An arginine on a strand of the target, CHU large protein from Geofilum rubicundum (possibly a single domain of it), was the most distinctive residue of the binding site. Aromatic, acidic and basic side chains of the starting binder, a 125-residue nanobody, all converged on it.

Target sequence: MGCEDTYTLNEVLKVEQGGEVVFPNAFTPNPEGPSGGRYEYGSPRNTVFYPSTQKGVVEYQLQIFTRWGEIIFESDDVEIGWDGYHNNTLAPQGVYIWRVRYKTADGQVRIKAGDVTLIR

Starting nanobody: QVQLVESGGGSVQAGGSLRLSCAASGKTDSIFVMGWFRQAPGKEREGVAALDTIFGGTYYADSVKGRFTVSLDNAKNTVYLQMNSLKPEDTALYYCAASDRFLRRPSFDPSYYYWGQGTQVTVSA

Numbering is sequential along each chain and follows no antibody scheme. The arginine in question, target Arg101, happens to share its number with binder Arg101 in CDR3. All structures and outcomes below were predicted computationally, and none has been tested by experiment.

## Variant 1: G57P/D100E

The bottom line on G57P/D100E was much poorer predicted binding than the starting design. Binder Gly57 in CDR2 had no steady target contact, whereas Asp100 in CDR3 held target Arg101 through a salt bridge and a backbone hydrogen bond. The variant could not be placed reliably, and the two effects could not be separated.

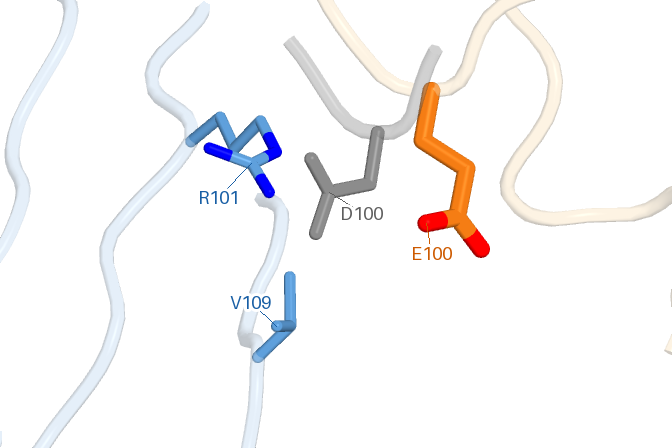
D100E is shown near target Arg101 and Val109, with the old side chain gray, the new one orange and target residues blue. Throughout, dashed lines are the polar contacts of just the one model drawn; the description keeps to bonds found in a majority of the models.

## Variant 2: D52E/R101Y

The complex bearing D52E/R101Y was predicted to be far looser than with the running best. Both original residues formed salt bridges, binder Asp52 in CDR2 with target Arg99 and binder Arg101 with target Glu59. Lengthening one and neutralizing the other may have disturbed these pairs, but no dependable pose emerged.

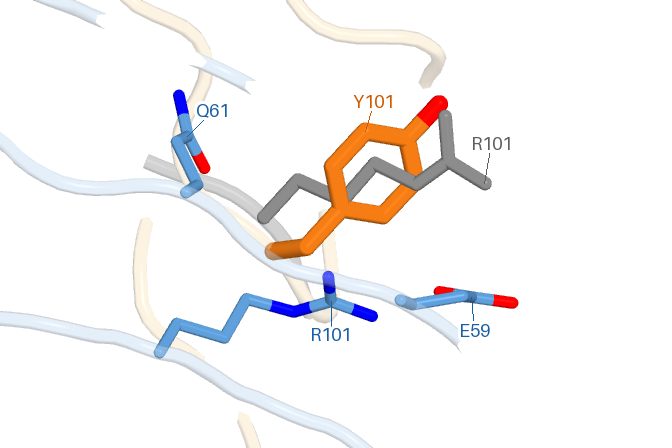
R101Y is overlaid on the earlier pose beside target Glu59, Gln61 and Arg101.

## Variant 3: D100S/R105V

The D100S/R105V variant was expected to lose much of its affinity. Serine lacks the charge that paired binder Asp100 with target Arg101, and valine lacks the reach of CDR3 Arg105, which lay against target Ile71. Either loss could have mattered, and the binding mode was uncertain.

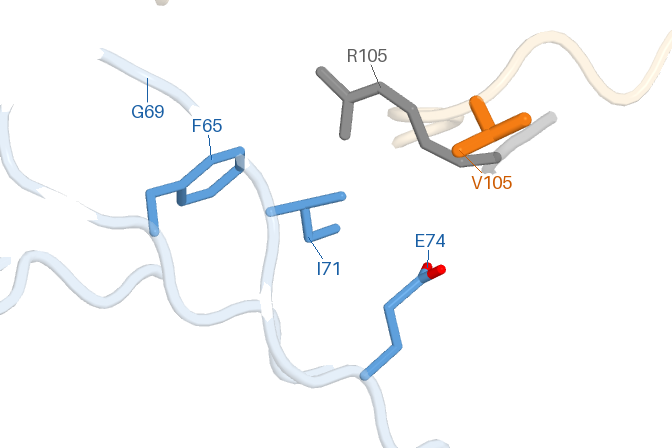
R105V is overlaid on the earlier pose near target Phe65, Ile71 and Glu74.

## Variant 4: R101W

Against the running best, R101W lost heavily on predicted binding. Binder Arg101 had paired with target Glu59 while resting against the like-charged target Arg101. Tryptophan removed both the attraction and the repulsion, and in this background the nanobody found no convincing placement.

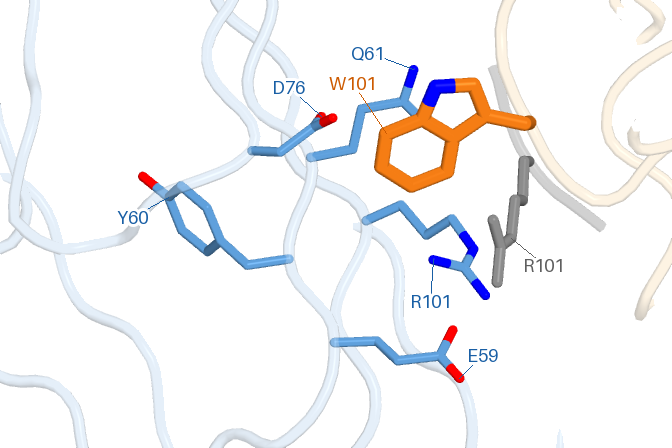
R101W is overlaid on the earlier pose near target Glu59, Gln61 and Arg101.

## Variant 5: I54W/F102Q

Modelling estimated that I54W/F102Q greatly diminished binding. Binder Ile54 in CDR2 had touched target Ile111, and Phe102 in CDR3 had spread across target Gln61, Gln63, Arg99, Val100, Arg101 and Ile111. The new pose was unresolved, and either the missing ring or the added CDR2 bulk could have been responsible.

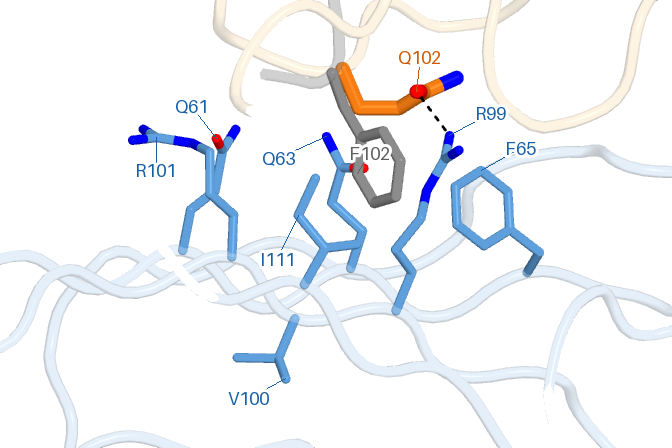
F102Q is shown among target Gln61, Gln63, Arg99, Arg101 and Ile111.

## Variant 6: D52L/F55T

For D52L/F55T, the computed verdict was much poorer binding. Binder Asp52 had paired with target Arg99, while its CDR2 neighbor Phe55 leaned on that arginine and on target Phe65. No reliable complex was obtained, possibly because target Arg99 lost an acidic and an aromatic partner at once.

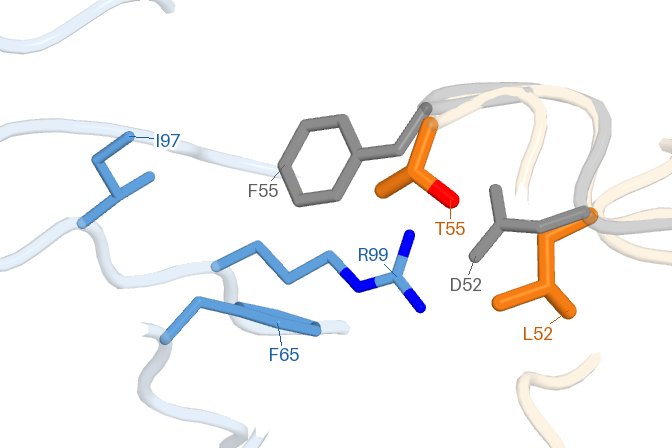
D52L/F55T is overlaid on the earlier pose beside target Phe65, Ile97 and Arg99.

## Variant 7: D100E

With D100E alone, the modelled complex was looser than with the running best. Glutamate kept the charge of binder Asp100 but gave no trustworthy pose. Its extra methylene may have upset the spacing of the salt bridge and backbone hydrogen bond to target Arg101.

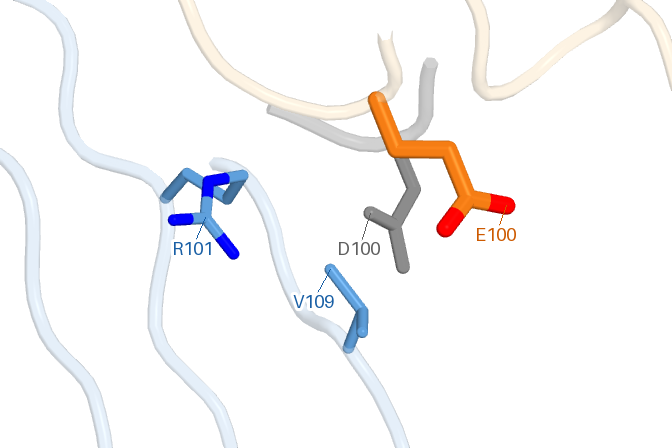
D100E is shown beside target Arg101 and Val109.

## Variant 8: S30F

The S30F variant was predicted to suffer a large drop in affinity. Binder Ser30 in CDR1 had made no consistent contact, and the phenylalanine version could not be positioned with confidence. The contacts did not explain the loss.

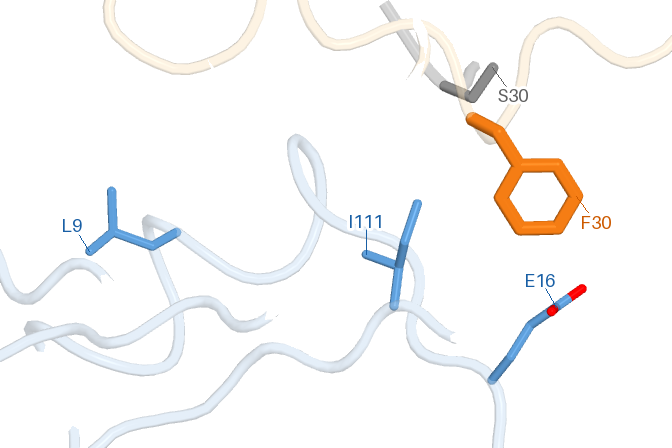
S30F is shown with target Leu9, Glu16 and Ile111.

## Variant 9: F32L/R101W

Against the running best, F32L/R101W won on predicted binding by a wide margin, and both substitutions were carried forward. The pose shifted, with binder Leu32 in CDR1 meeting target Arg101 and Ile111 as Phe32 had. Binder Trp101 lay against target Glu59, Gln61 and Arg101, trading a salt bridge and a like-charge encounter for broad, neutral packing.

Because R101W alone had fared badly, the smaller leucine may have let the nanobody settle where the indole ring fitted. F32L was not tried alone, so its independent value remained unknown.

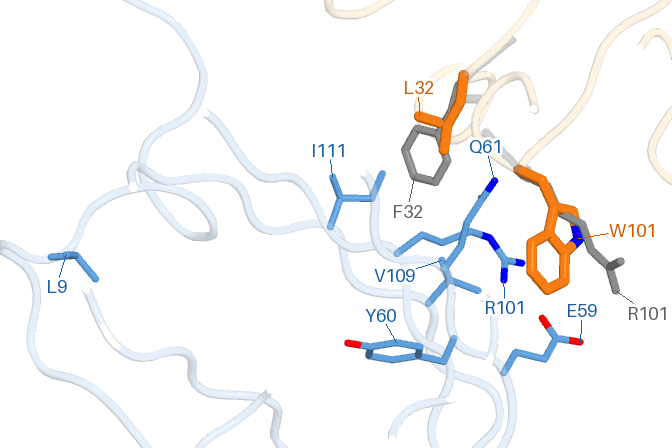
F32L/R101W is shown with target Glu59, Gln61, Arg101 and Ile111.

## Variant 10: G57P

By the computed estimate, G57P sharply diminished binding relative to the new running best. Binder Gly57 had no lasting contact to lose, and the variant had no reliable pose. Proline may have forbidden a CDR2 backbone shape that glycine allowed.

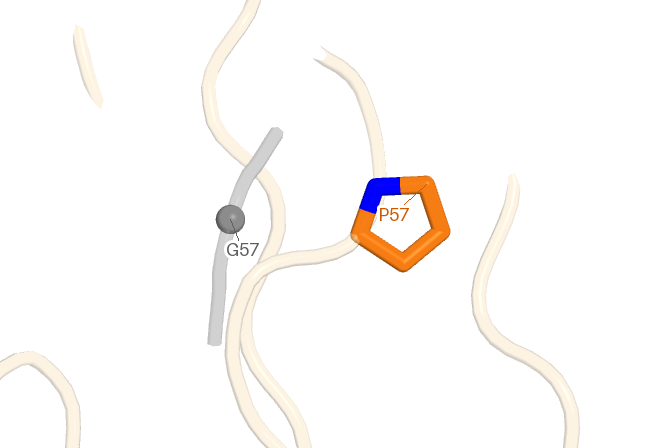
G57P is shown with no target residue close enough to draw.

## Variant 11: P106D

The net result of P106D was improved predicted binding, and the substitution joined the running best. Neither proline nor aspartate at this CDR3 position steadily touched the target, but neighboring binder Arg105 gained a hydrogen bond to the backbone of target Ile72. The benefit was probably indirect, perhaps through a small adjustment of the loop.

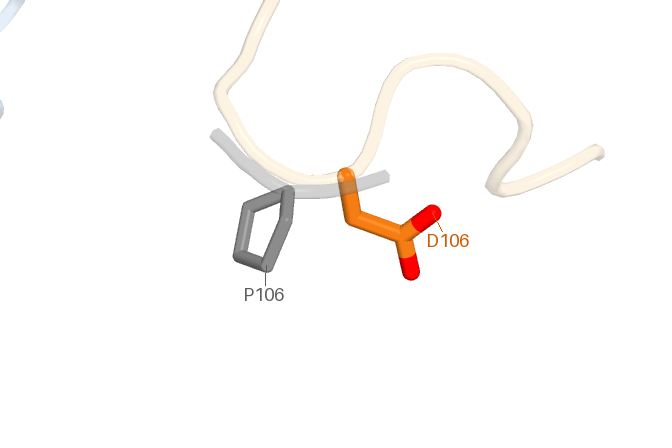
P106D is shown with no target residue within drawing range.

## Variant 12: R104H/R105I

The complex carrying R104H/R105I was computed to be looser than with the running best. The pose moved, and the salt bridge from binder Arg104 to target Asp76 gave way to His104 resting on target Glu74. Binder Ile105 retained neither Arg105's packing against target Ile71 and Glu74 nor its hydrogen bonds to Ile72 and Glu74. This acidic stretch appeared to suit long, basic side chains.

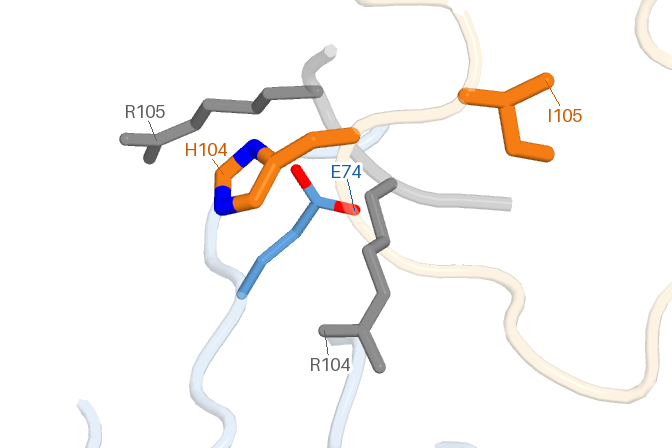
R104H/R105I is shown near target Glu74, with the old binder overlaid on the new pose.

## Variant 13: F55I/W101G

The F55I/W101G variant was expected to lose affinity. Binder Ile55 still reached target Phe65 but no longer Arg99, and Gly101 only grazed target Gln61 and Arg101, which tryptophan had covered. A new hydrogen bond from binder Arg105 to the backbone of target Ile71 apparently did not offset the removal of two aromatic side chains.

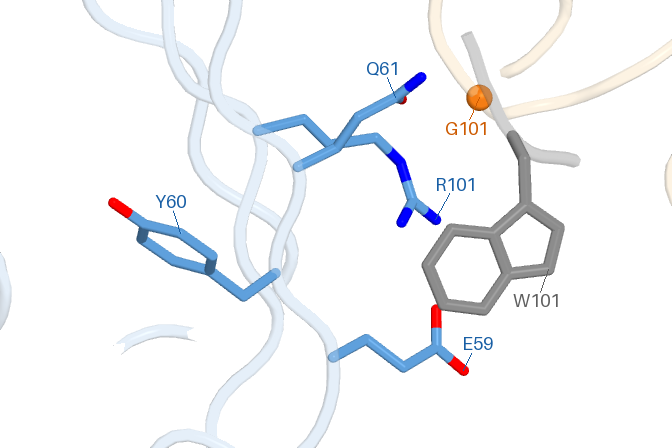
W101G is shown with target Glu59, Tyr60, Gln61 and Arg101.

## Variant 14: F102E

Against the running best, F102E fell far behind on predicted binding. It replaced the ring of binder Phe102, which spanned the target strands, with a flexible acid, and no credible pose remained. Although target Arg99 and Arg101 were close by, this spot seemed to need nonpolar surface more than an opposite charge.

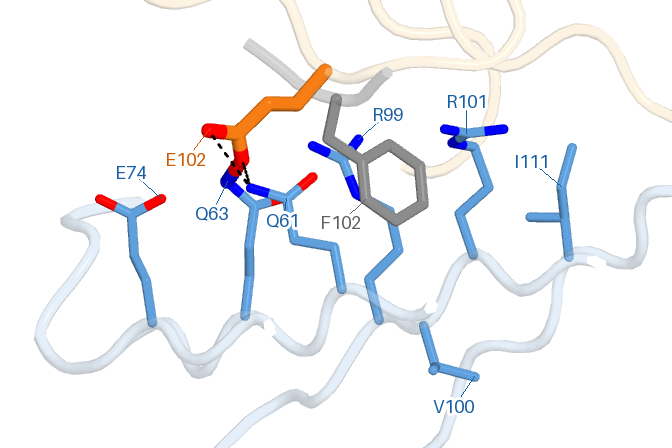
F102E is shown among target Gln61, Gln63, Arg99, Arg101 and Ile111.

## Variant 15: F102N/Y112R

Modelling indicated that F102N/Y112R greatly diminished binding. Binder Asn102 kept the backbone hydrogen bond to target Gln61 but none of the ring's packing. Binder Phe55 also lost target Phe65, and binder Asp100 came near the like-charged target Glu59.

Binder Arg112 formed a salt bridge with target Asp76, which Tyr112 had only brushed, and binder Ser30 met target Val109. These gains apparently fell short, consistent with the importance of Phe102 suggested by F102E.

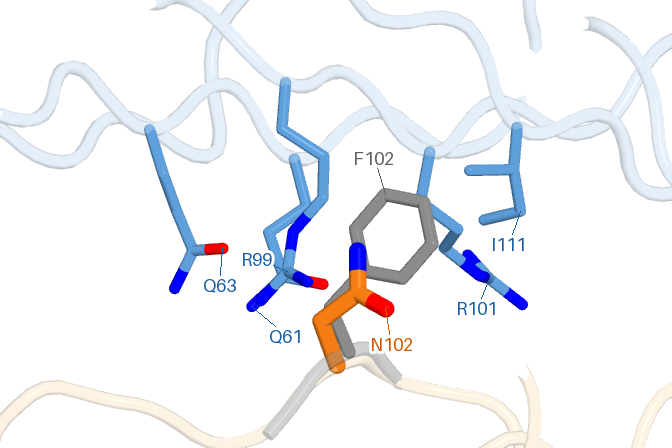
F102N is shown near target Gln61, Gln63, Arg99, Arg101 and Ile111, with the old binder overlaid on the new pose.

## The final design and the preferences of the site

The best design was F32L/R101W/P106D. Its predicted binding was far better than that of the starting nanobody, and its interface was modelled with moderate confidence.

Final sequence: QVQLVESGGGSVQAGGSLRLSCAASGKTDSILVMGWFRQAPGKEREGVAALDTIFGGTYYADSVKGRFTVSLDNAKNTVYLQMNSLKPEDTALYYCAASDWFLRRDSFDPSYYYWGQGTQVTVSA

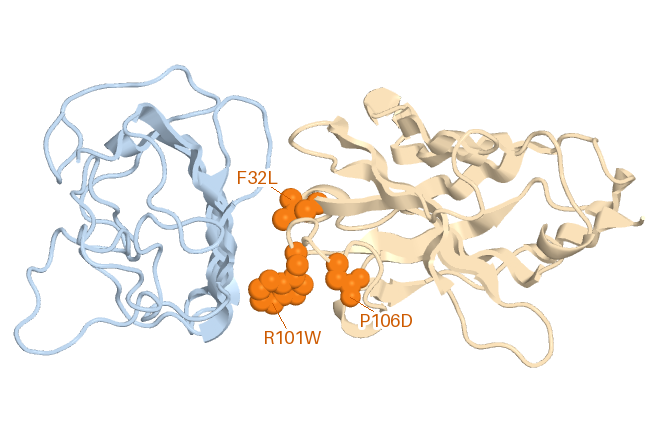
The final complex is shown with the target pale blue, the binder pale orange and the side chains changed by F32L/R101W/P106D as orange spheres.

The predictions favored aromatic packing across the target strands. Binder Phe102 formed the center, flanked by Trp101 against target Glu59, Gln61 and Arg101, and by Phe55 against target Phe65 and Arg99. Tryptophan was favored only alongside the smaller hydrophobic Leu32, which finally rested on target Ile111. Backbone hydrogen bonds tied binder Asp100, Phe102 and Leu103 to target Arg101, Gln61 and Gln63, respectively.

Around this core, the favored binder kept short acids at positions 52 and 100, although only Asp52 retained its salt bridge, to target Arg99. It also kept Arg104 for target Asp76 and Arg105 for target Ile71, Ile72 and Glu74, with aspartate preferred to proline at binder position 106. The evidence for binder positions 52, 55, 104 and 105 came only from paired substitutions.

The predictions argued against a polar or acidic replacement for binder Phe102, a longer acid at position 100, and stripping out the flanking aromatics together. They also disfavored phenylalanine at binder position 30 and proline at 57, even though neither original residue steadily touched the target.